The target is a CPCC family cysteine-rich protein from Bacillales, or possibly one domain of it.

Target sequence (residues cited without a prefix): MQREKCPCCGFPTLDERGGYDICELCNWEDDGQDDLYADEVWGGPNGDYSLTEARRNFNKHLIMYRDNINILSQTDKKLKPKRS

Starting antibody Fv (heavy chain H: and light chain L:, each numbered sequentially): VH: EVQLQESGPSLVKPSQTLSLTCSVTGDSVSRHEWSWIRKFPGNKLEYMGYIDYDGDTAYHPSLKSRISITRDTSKNQYYLQLNSVTTEDTATYYCARDYGKYWGQGTSVTVSS VL: DIVLTQSPATLSVTPGDSVSLSCRASQSVNRALHWYQQKSHESPRLLIKYIDVLLSGIPSRFSGSGSGTDFTLSINSVETEDFGMYFCQQDNSDQITFGGGTKLEIK

Here is the predicted structure of the unmutated complex.
């Protein structure tokens, strides 16, 4: 089965779009957002991150989060932001 | 398609521990968030808590002292334990994926002496 | 706690009527407001996620609208299979909450 591209990082890490799969590369949880609403904070599983911000963070340090936690992820458990 | 099925006792005595199992097919409990939600008599829904893909839990503050949600990835199941139950815990208990986006069929639990 | 207040508690209608159900949040929930239907002897079913995103297989007569704290579920031309309970839910915060429900019943 061909895997779907994560809307945050662009890699084929999802089984389906909008199914709440968690991308193992960037940690984005796919709630169905895409370009149309990318600048909005949807809330829910991705907290106060918009898709636009998550994309920017991935391009900067290879994970959706504001902090440079990607350096820690090789030996550390995945960090999940607190819901606001 | 993901399917969730609750199992456990239908009658529990006050002060005992309620233990429920959710069996999951069509998905892995090591992915997503997996929830317990209950519906009281009178149609009030209460979100009890979840276990996430990392095994971390979050619980409703009113239940935090007596609730435990755990999982067994080899059996593809997750569990609810609710200690020190009272008659106010009588409800239909549901397992659910992603905070209630997918629901099991529910299991009715009566707490009565 | 984010309190979701649904009104009316009961809405009695004839098939073919159009209706609107209200859900108000005690504070902003961003777009994290979802609508569920629960018919007698069934589990809740997600109808609409994130205010206005209709789930696959849900009839187009259902729609959602609103923002921030004030949300509406609309049913255009109610059908007999639509009678039952309707709940709103927010998952914007760690304390996920449901509204008290609106019962849609036949007049």
């Amino acid at each position: 089965m061909q895997r779907e591209k994560c809307p945050c990082c662009g890699f084929p890490t999802l089984d389906e779009r909008g199914g709440y799969d968690i991308c193992e590369l960037c940690n984005w949880e796919d709630d169905g957002q895409d370009d149309l609403y990318a600048d909005e904070v949807w809330g829910g599983p991705n907290g106060d991150y918009s898709l636009t911000e998550a994309r920017r963070n991935f391009n900067k340090h290879l994970i959706m989060y504001r902090d440079n936690i990607n350096i820690l992820s090789q030996t550390d458990k995945k960090l999940k932001p607190k819901r606001s | 398609e993901v399917q969730l099925q609750e199992s456990g006792p239908s009658l529990v005595k006050p002060s005992q521990t309620l233990s429920l199992t959710c069996s999951v097919t069509g998905d892995s409990v090591s992915r997503h968030e997996w929830s317990w939600i209950r519906k009281f008599p009178g149609n009030k829904l209460e979100y009890m808590g979840y276990i996430d893909y990392d095994g971390d839990t979050a619980y409703h503050p009113s239940l935090k002292s007596r609730i435990s949600i755990t999982r067994d990835t080899s059996k593809n199941q997750y569990y609810l334990q609710l200690n020190s139950v009272t008659t106010e815990d009588t409800a239909t208990y549901y397992c659910a994926r992603d905070y209630g986006k997918y629901w099991g069929q529910g299991t009715s639990v009566t707490v009565s002496s | 706690d984010i309190v979701l207040t649904q009104s009316p508690a009961t809405l009695s209608v004839t098939p073919g009527d159009s209706v609107s159900l209200s859900c108000r949040a005690s504070q902003s929930v961003n777009r994290a407001l979802h609508w569920y239907q629960q018919k007698s002897h069934e589990s809740p079913r997600l109808l609409i996620k994130y205010i206005d995103v209709l789930l696959s297989g849900i009839p187009s007569r259902f729609s959602g609208s609103g923002s921030g704290t004030d949300f509406t579920l609309s049913i255009n031309s109610v059908e007999t299979e639509d009678f039952g309970m309707y709940f709103c839910q927010q998952d914007n915060s760690d304390q996920i909450t449901f509204g008290g429900g609106t019962k849609l019943e036949i007049k």

All structures and binding effects described here were computed, not observed experimentally.

The first mutant, H:p.Tyr99Val/L:p.Asp52Leu, was predicted to be detrimental relative to the starting template. H:Tyr99 in CDR-H3 had packed against Arg83 and hydrogen-bonded to it, while L:Asp52 only grazed Tyr37. The mutant had no reliable pose, but valine's lack of both reach and a hydroxyl was a plausible cause.

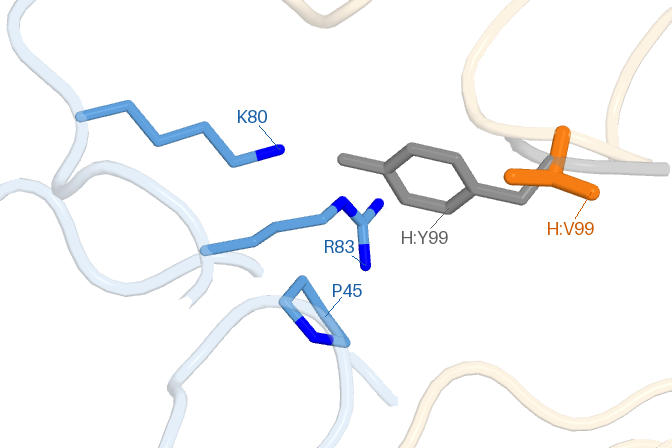
H:p.Tyr99Val near Pro45, Lys80 and Arg83, with the old side chain gray, the new one orange and target residues blue. The close-ups each come from a single predicted structure, whose polar contacts are dashed; the description keeps to bonds found in a majority of the models.

H:p.Tyr53Leu/L:p.Tyr50Met/L:p.Asp91Leu left a weaker predicted binder, again without a dependable pose. H:Tyr53 had rested on Ile22 and L:Tyr50 on Asp31 and Trp42, whereas L:Asp91 was peripheral. Aliphatic side chains may have been poor substitutes for those flat rings.

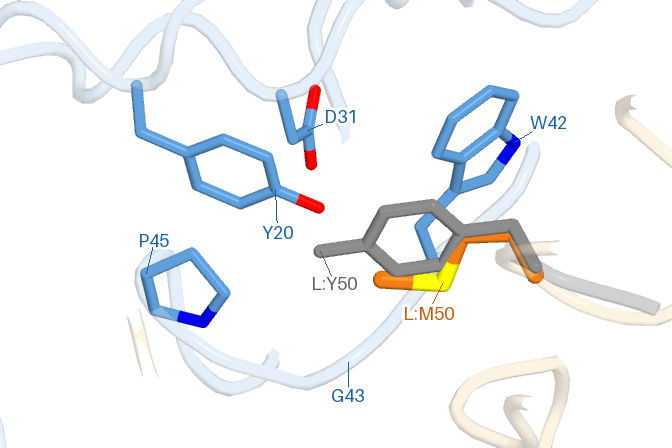
L:p.Tyr50Met, superposed on the earlier pose, near Tyr20, Asp31 and Trp42.

Applied to the same template, H:p.Tyr53Phe/H:p.Asp54Pro/L:p.Asn92Phe was predicted to harm binding. Of these positions, only H:Tyr53 had made a firm contact, and phenylalanine preserved its ring. Proline might have strained CDR-H2, but with the pose uncertain, the contacts offered no explanation.

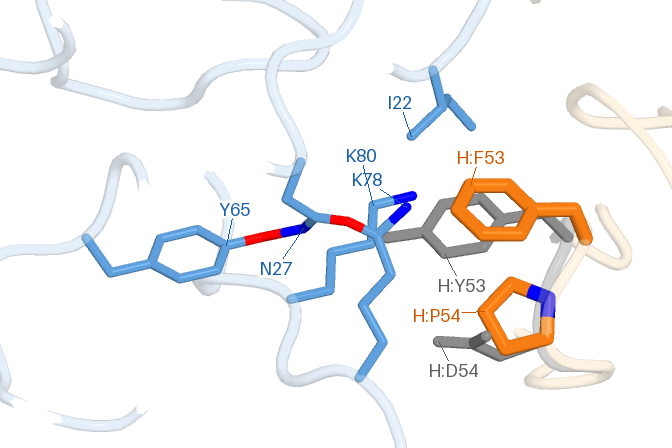
H:p.Tyr53Phe/H:p.Asp54Pro, superposed on the earlier pose, near Ile22, Lys78 and Lys80.

Under L:p.Lys49Arg/L:p.Val53Gln/L:p.Asp94Asn, the modelled interaction was favoured, and this mutant became the template. At framework position L:49, lysine had hydrogen-bonded to the backbones of Gly18 and Asp31; arginine kept the Gly18 bond and also packed against that residue, as its flat guanidinium is suited to do. L:Gln53 lay against Trp42, which valine had scarcely reached. L:Asn94 made backbone hydrogen bonds with Ser84, where aspartate had only brushed Lys82 and Arg83. Elsewhere, H:Asp52 gained a salt bridge to Lys82. Any of the swaps could have contributed.

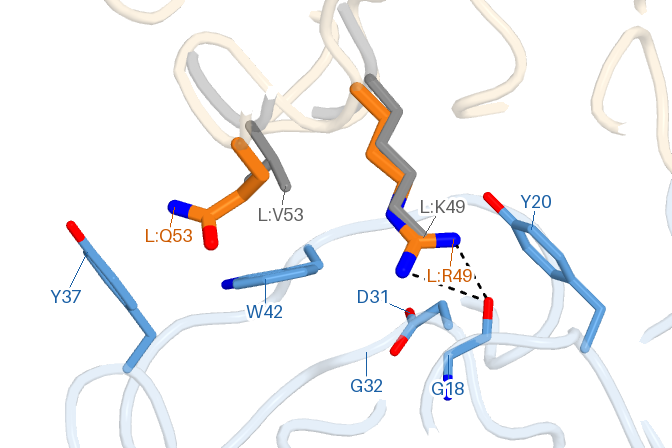
L:p.Lys49Arg/L:p.Val53Gln near Gly18, Asp31 and Trp42.

Given H:p.Asp54Ser/L:p.Leu55Met, expected binding improved, and both swaps were carried forward. H:Asp54 had by then packed against Lys77 and formed a salt bridge with it, both of which serine gave up. Neither residue at L:55 made a steady contact. L:Arg49 gained packing on Tyr20, but the swapped residues' own contacts did not explain the improvement.

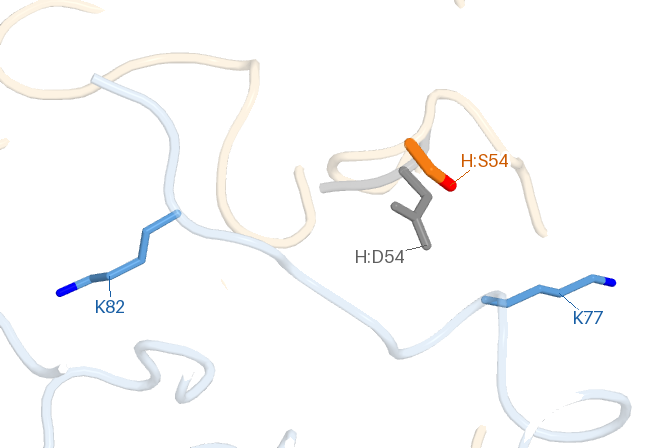
H:p.Asp54Ser near Lys77 and Lys82.

Following H:p.Arg31Ser/H:p.Asp52Asn/L:p.Asn92Tyr, predicted affinity fell sharply. H:Arg31 in CDR-H1 had paired with Asp15, whereas serine merely skimmed Lys80. H:Asn52 found the Lys77 backbone, L:Tyr92 remained as marginal as the asparagine, and L:Asn30 lost its packing on Val41. Removing a positive charge from beside an acidic residue seemed the likeliest cost.

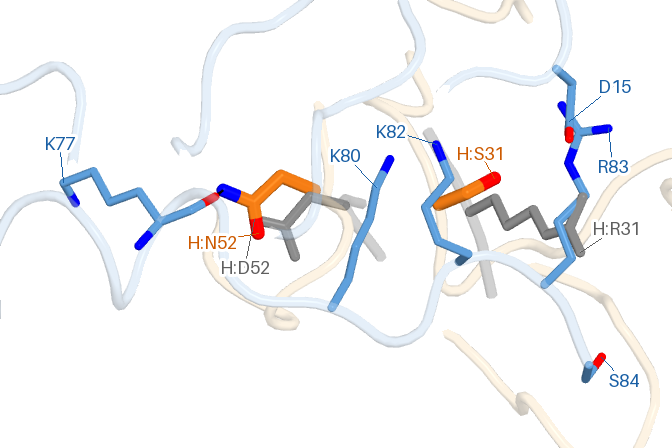
H:p.Arg31Ser/H:p.Asp52Asn near Asp15, Lys77 and Lys80.

H:p.Arg97Tyr/L:p.Asn30Ser/L:p.Tyr50Arg was judged highly detrimental in the prediction. H:Arg97 had bonded to the Gly19 backbone, L:Asn30 had packed on Val41, and L:Tyr50 had covered Asp31 and Trp42. With all of these altered and no trustworthy pose, the loss could not be apportioned.

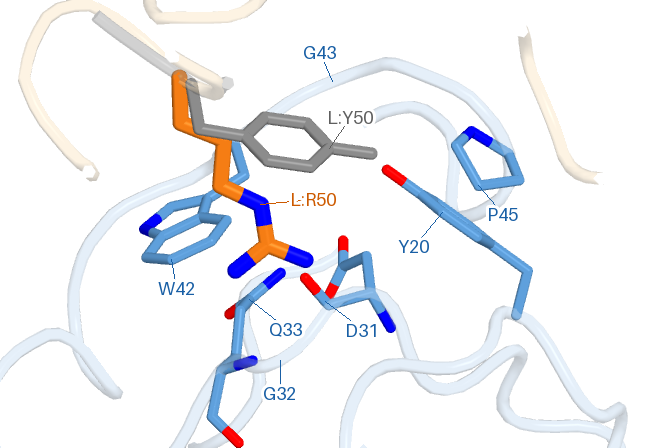
L:p.Tyr50Arg, superposed on the earlier pose, near Tyr20, Asp31 and Trp42.

H:p.Asp98Thr/L:p.Leu54Ser/L:p.Ile96Phe produced a stronger predicted binder, which became the template. H:Asp98 had packed on Tyr20 but sat close to the like-charged Glu29; threonine made no steady contact and presumably relieved that repulsion. L:Phe96 in CDR-L3 reached Arg83, which isoleucine had not, offering an aromatic face to a cationic side chain. L:54 had no steady contact before or after. L:Tyr50 gained a hydrogen bond to Tyr20, while the contacts of H:Glu33 with Lys80, H:Lys101 with Tyr20 and L:Asp91 with Gly44 were lost. Charge relief and aromatic packing could both have helped.

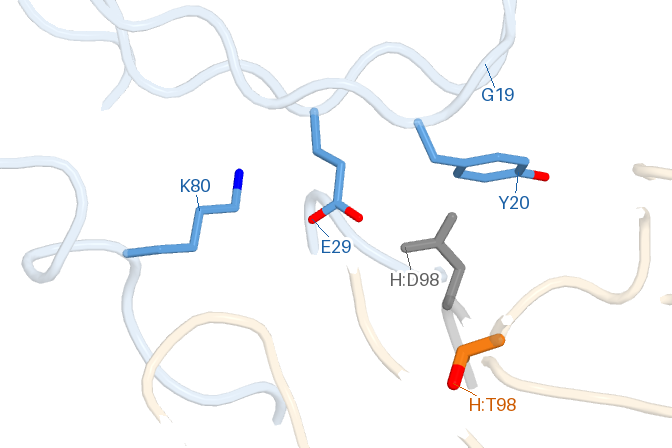
H:p.Asp98Thr near Tyr20 and Glu29.

On this template, H:p.Tyr53Thr/H:p.Tyr99Met/L:p.Arg49Lys was predicted to be very damaging. H:Thr53 retained Ile22 but lost the tyrosine's packing on Lys80. H:Tyr99 had spanned Tyr20, Pro45 and Arg83, of which methionine kept only Tyr20. L:Lys49 bonded to the Asp31 backbone, abandoning arginine's packing on Gly18 and hydrogen bonds to Gly18 and Tyr20. New contacts from L:Asp91 to Arg83 and L:Asn94 to Ser84 apparently could not compensate.

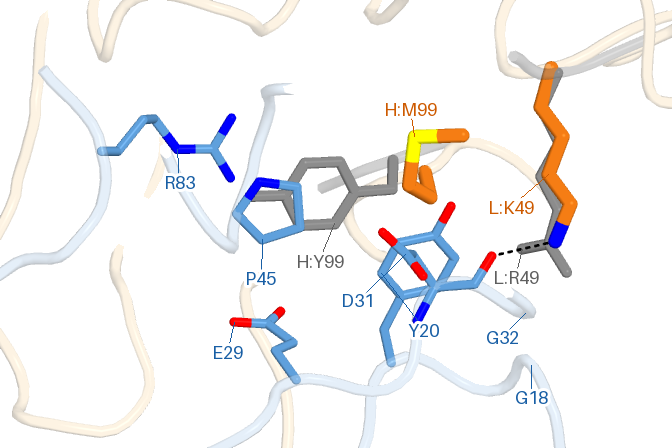
L:p.Arg49Lys/H:p.Tyr99Met near Gly18, Tyr20, Asp31 and Arg83.

With L:p.Arg49Phe/L:p.Asp52Arg/L:p.Asp91Leu, the computed interaction was strongly disfavoured. No convincing pose emerged. The aspartates had only grazed Tyr37 and Gly44, so suspicion fell on L:49, where phenylalanine could not supply arginine's hydrogen bonds.

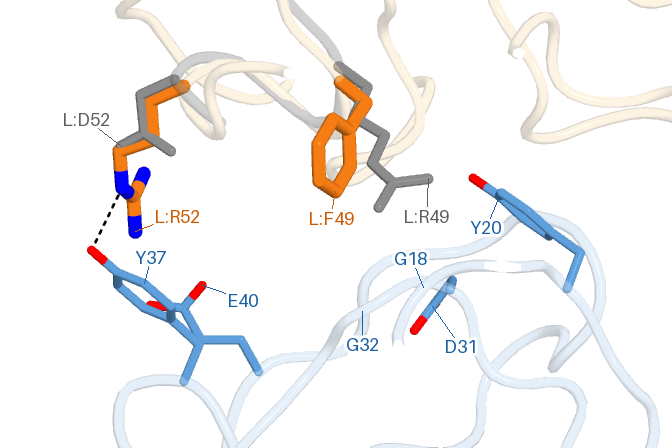
L:p.Arg49Phe/L:p.Asp52Arg near Gly18, Tyr20 and Tyr37.

For H:p.Glu33Asp/H:p.Tyr50Arg/H:p.Tyr99Glu, expected binding was greatly diminished. Every replaced residue had engaged Arg83, the glutamate through a salt bridge and the tyrosines through hydrogen bonds, and no replacement did. The shorter H:Asp33 stayed near Glu29, H:Arg50 found no steady partner, and H:Glu99 packed only on Tyr20. Some packing appeared elsewhere, but H:Arg97, H:Lys101 and L:Arg49 lost contacts with Gly19, Glu16 and Gly18, respectively. Dismantling the site around Arg83 probably accounted for much of the drop.

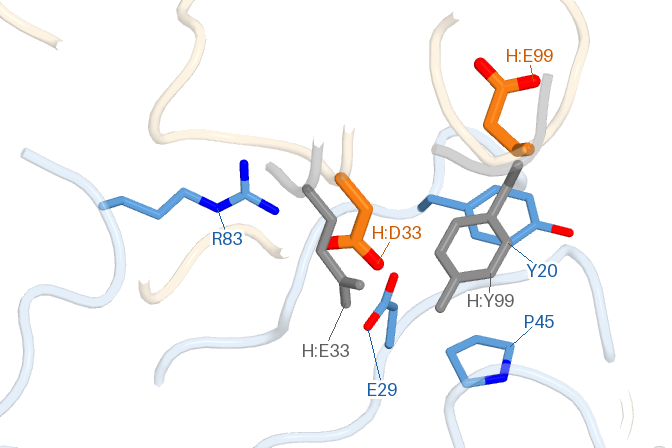
H:p.Tyr99Glu/H:p.Glu33Asp near Tyr20, Glu29 and Arg83.

After H:p.Tyr99Leu/H:p.Lys101Val, predicted affinity decreased. H:Leu99 kept Tyr20 but lost Pro45 and Arg83, and H:Val101 forfeited the lysine's salt bridge to Glu16. H:His32 and H:Glu33 gained contacts with Gly19 and Tyr20, while H:Arg97 and L:Arg49 lost their hydrogen bonds there. Plain hydrophobic side chains seemed inadequate where the target offered charged partners.

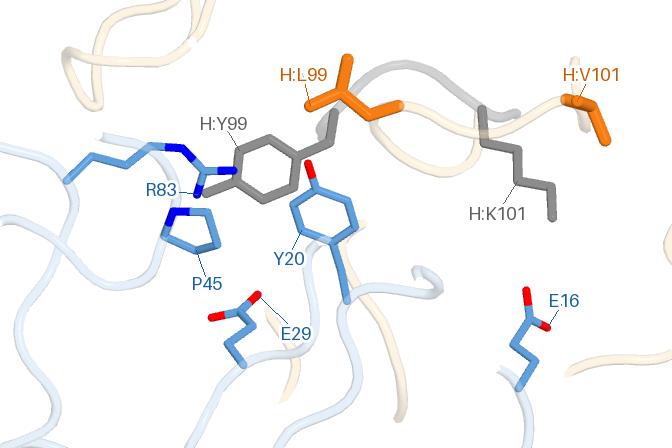
H:p.Tyr99Leu/H:p.Lys101Val near Glu16, Tyr20 and Arg83.

The computed verdict on L:p.Asn30Tyr/L:p.Arg49Met/L:p.Phe96Asp was severely detrimental. L:Tyr30 turned a glancing contact into packing on Val41 and Gly43, and L:Asp96 exchanged aromatic packing for a salt bridge with Arg83. L:Met49, however, packed on Tyr20 without arginine's hydrogen bonds. Those lost bonds, or the cost of desolvating a new carboxylate, may have outweighed the gains.

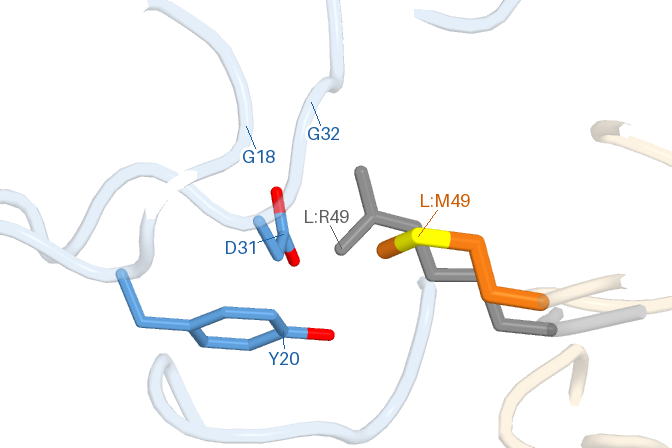
L:p.Arg49Met near Gly18, Tyr20 and Asp31.

H:p.Asp56Gly/L:p.Arg49Lys/L:p.Asn92Tyr left a much weaker predicted binder. Glycine removed the salt bridge from H:Asp56 to Lys82. L:Lys49 bonded to the Gly18 and Asp31 backbones but lacked arginine's Gly18 packing and Tyr20 bond. L:Tyr50 also shifted its hydrogen bond from Tyr20 to Asp31. Packing gained by L:Tyr92 on Gly43 and L:Tyr50 on Gly44 seemed too little in return.

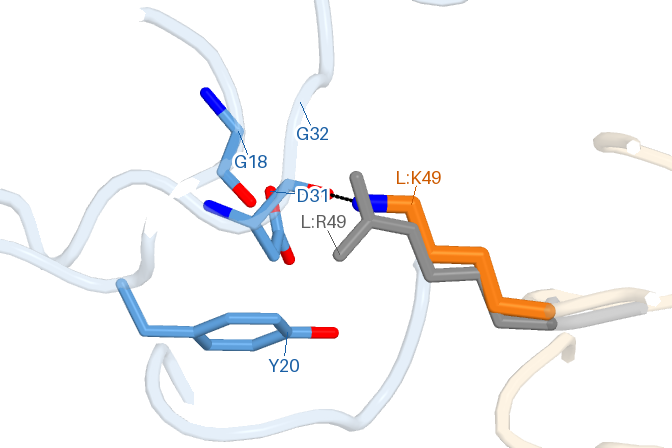
L:p.Arg49Lys near Gly18, Tyr20 and Asp31.

Introducing H:p.His32Arg/H:p.Tyr53Asn/L:p.Arg31Lys was predicted to impair binding. H:Arg32 replaced histidine's hydrogen bond to Asp21 with salt bridges to Asp15 and Asp21, and bonded to the Gly19 backbone. H:Asn53 kept Ile22 and traded Lys80 packing for a hydrogen bond to Lys77. L:Lys31 preserved the Trp42 contacts and Glu40 salt bridge, but no longer packed on Glu40. The reduced packing may have mattered more than the added polar contacts.

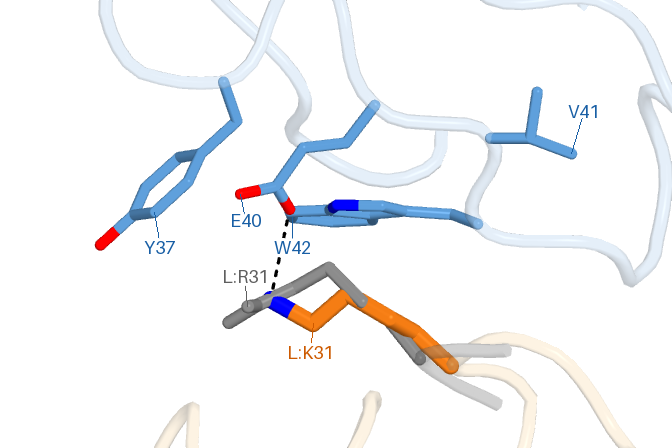
L:p.Arg31Lys near Glu40 and Trp42.

Under H:p.Tyr53Met/H:p.Tyr99Arg/L:p.Arg31Tyr, the modelled interaction was disfavoured. H:Met53 held Ile22 but not Lys80. H:Arg99 still packed on Tyr20 and Pro45, but paired with Glu29 instead of bonding to Arg83. L:Tyr31 extended its packing to Tyr37 at the price of the Glu40 salt bridge. H:Lys101 also lost Glu16, and L:Arg49 its bond to Tyr20. Bulk alone seemed unable to replace the original polar pairings.

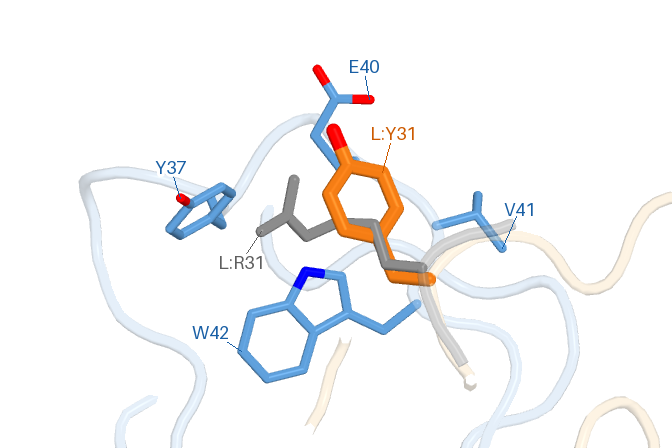
L:p.Arg31Tyr near Tyr37, Glu40 and Trp42.

Given H:p.His32Arg/L:p.Ser93Gly, expected binding was essentially unaltered, and the template was retained. H:Arg32 upgraded the Asp21 hydrogen bond to a salt bridge and reached the Gly19 and Tyr20 backbones, while L:93 still had no steady contact. However, H:Arg31 lost Asp15, and L:Tyr50 switched its bond from Tyr20 to Asp31. The neighbouring arginines may simply have shared out the same acidic patch.

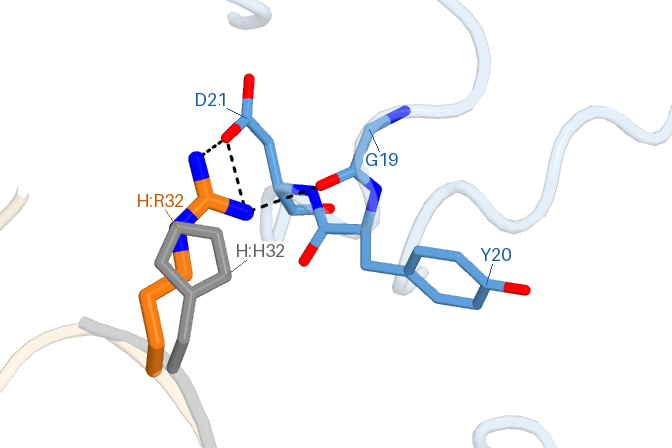
H:p.His32Arg near Gly19, Tyr20 and Asp21.

Following H:p.Tyr50Met/L:p.Arg49Lys/L:p.Phe96Leu, predicted affinity declined. H:Met50 lost the tyrosine's hydrogen bond to Arg83, and L:Leu96 lost the phenylalanine's packing on it. L:Lys49 bonded only to the Asp31 backbone. L:Tyr50 again turned from Tyr20 to Asp31, and H:Lys101 released Glu16, although L:Asp91 regained a backbone bond to Gly44. A looser hold on both Arg83 and Tyr20 was the probable cause.

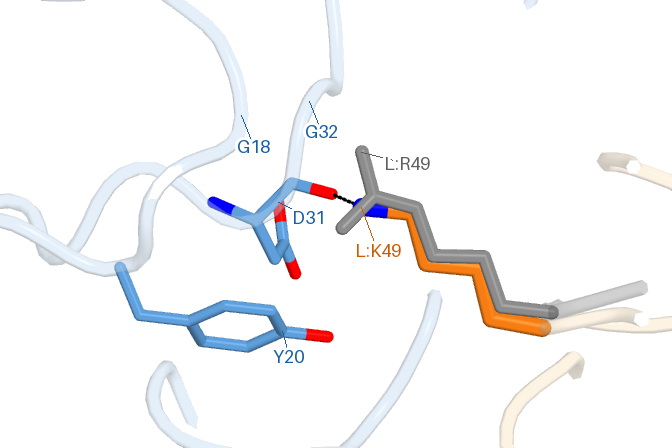
L:p.Arg49Lys beside Gly18, Tyr20 and Asp31.

The best design was therefore the eighth mutant, carrying H:p.Asp54Ser/H:p.Asp98Thr/L:p.Lys49Arg/L:p.Val53Gln/L:p.Leu54Ser/L:p.Leu55Met/L:p.Asp94Asn/L:p.Ile96Phe. It was predicted to bind far better than the starting Fv, with a confidently modelled interface.

Final sequence: VH: EVQLQESGPSLVKPSQTLSLTCSVTGDSVSRHEWSWIRKFPGNKLEYMGYIDYSGDTAYHPSLKSRISITRDTSKNQYYLQLNSVTTEDTATYYCARTYGKYWGQGTSVTVSS VL: DIVLTQSPATLSVTPGDSVSLSCRASQSVNRALHWYQQKSHESPRLLIRYIDQSMSGIPSRFSGSGSGTDFTLSINSVETEDFGMYFCQQDNSNQFTFGGGTKLEIK

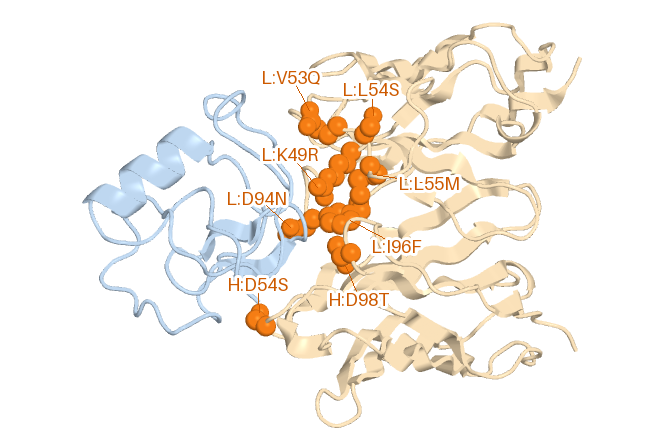
The whole final complex, with the target pale blue, the binder pale orange and side chains that differ from the start as orange spheres.

Because swaps always came in groups, the preferences at individual positions remained inferences. The predictions favoured enclosing Arg83 with aromatic and polar side chains: H:Tyr50, H:Tyr99, H:Glu33, L:Asn94 and L:Phe96. Around Gly18 to Tyr20 they favoured long or aromatic hydrogen-bond donors, namely L:Arg49, L:Tyr50 and H:Arg97. Trp42 was served by packing from L:Arg31, L:Tyr50 and L:Gln53 and backbone bonds from L:Arg31 and L:Ala32, while H:Tyr53 covered Ile22 and Lys80. Complementary charges completed the site, with H:Arg31 at Asp15 and Asp21, H:Lys101 at Glu16, L:Arg31 at Glu40 and H:Asp56 at Lys82.

The predictions argued against replacing L:Arg49, even with lysine, against giving up the interface tyrosines, and probably against an acid at H:98 beside Glu29. They also favoured preserving this network over adding salt bridges at its expense.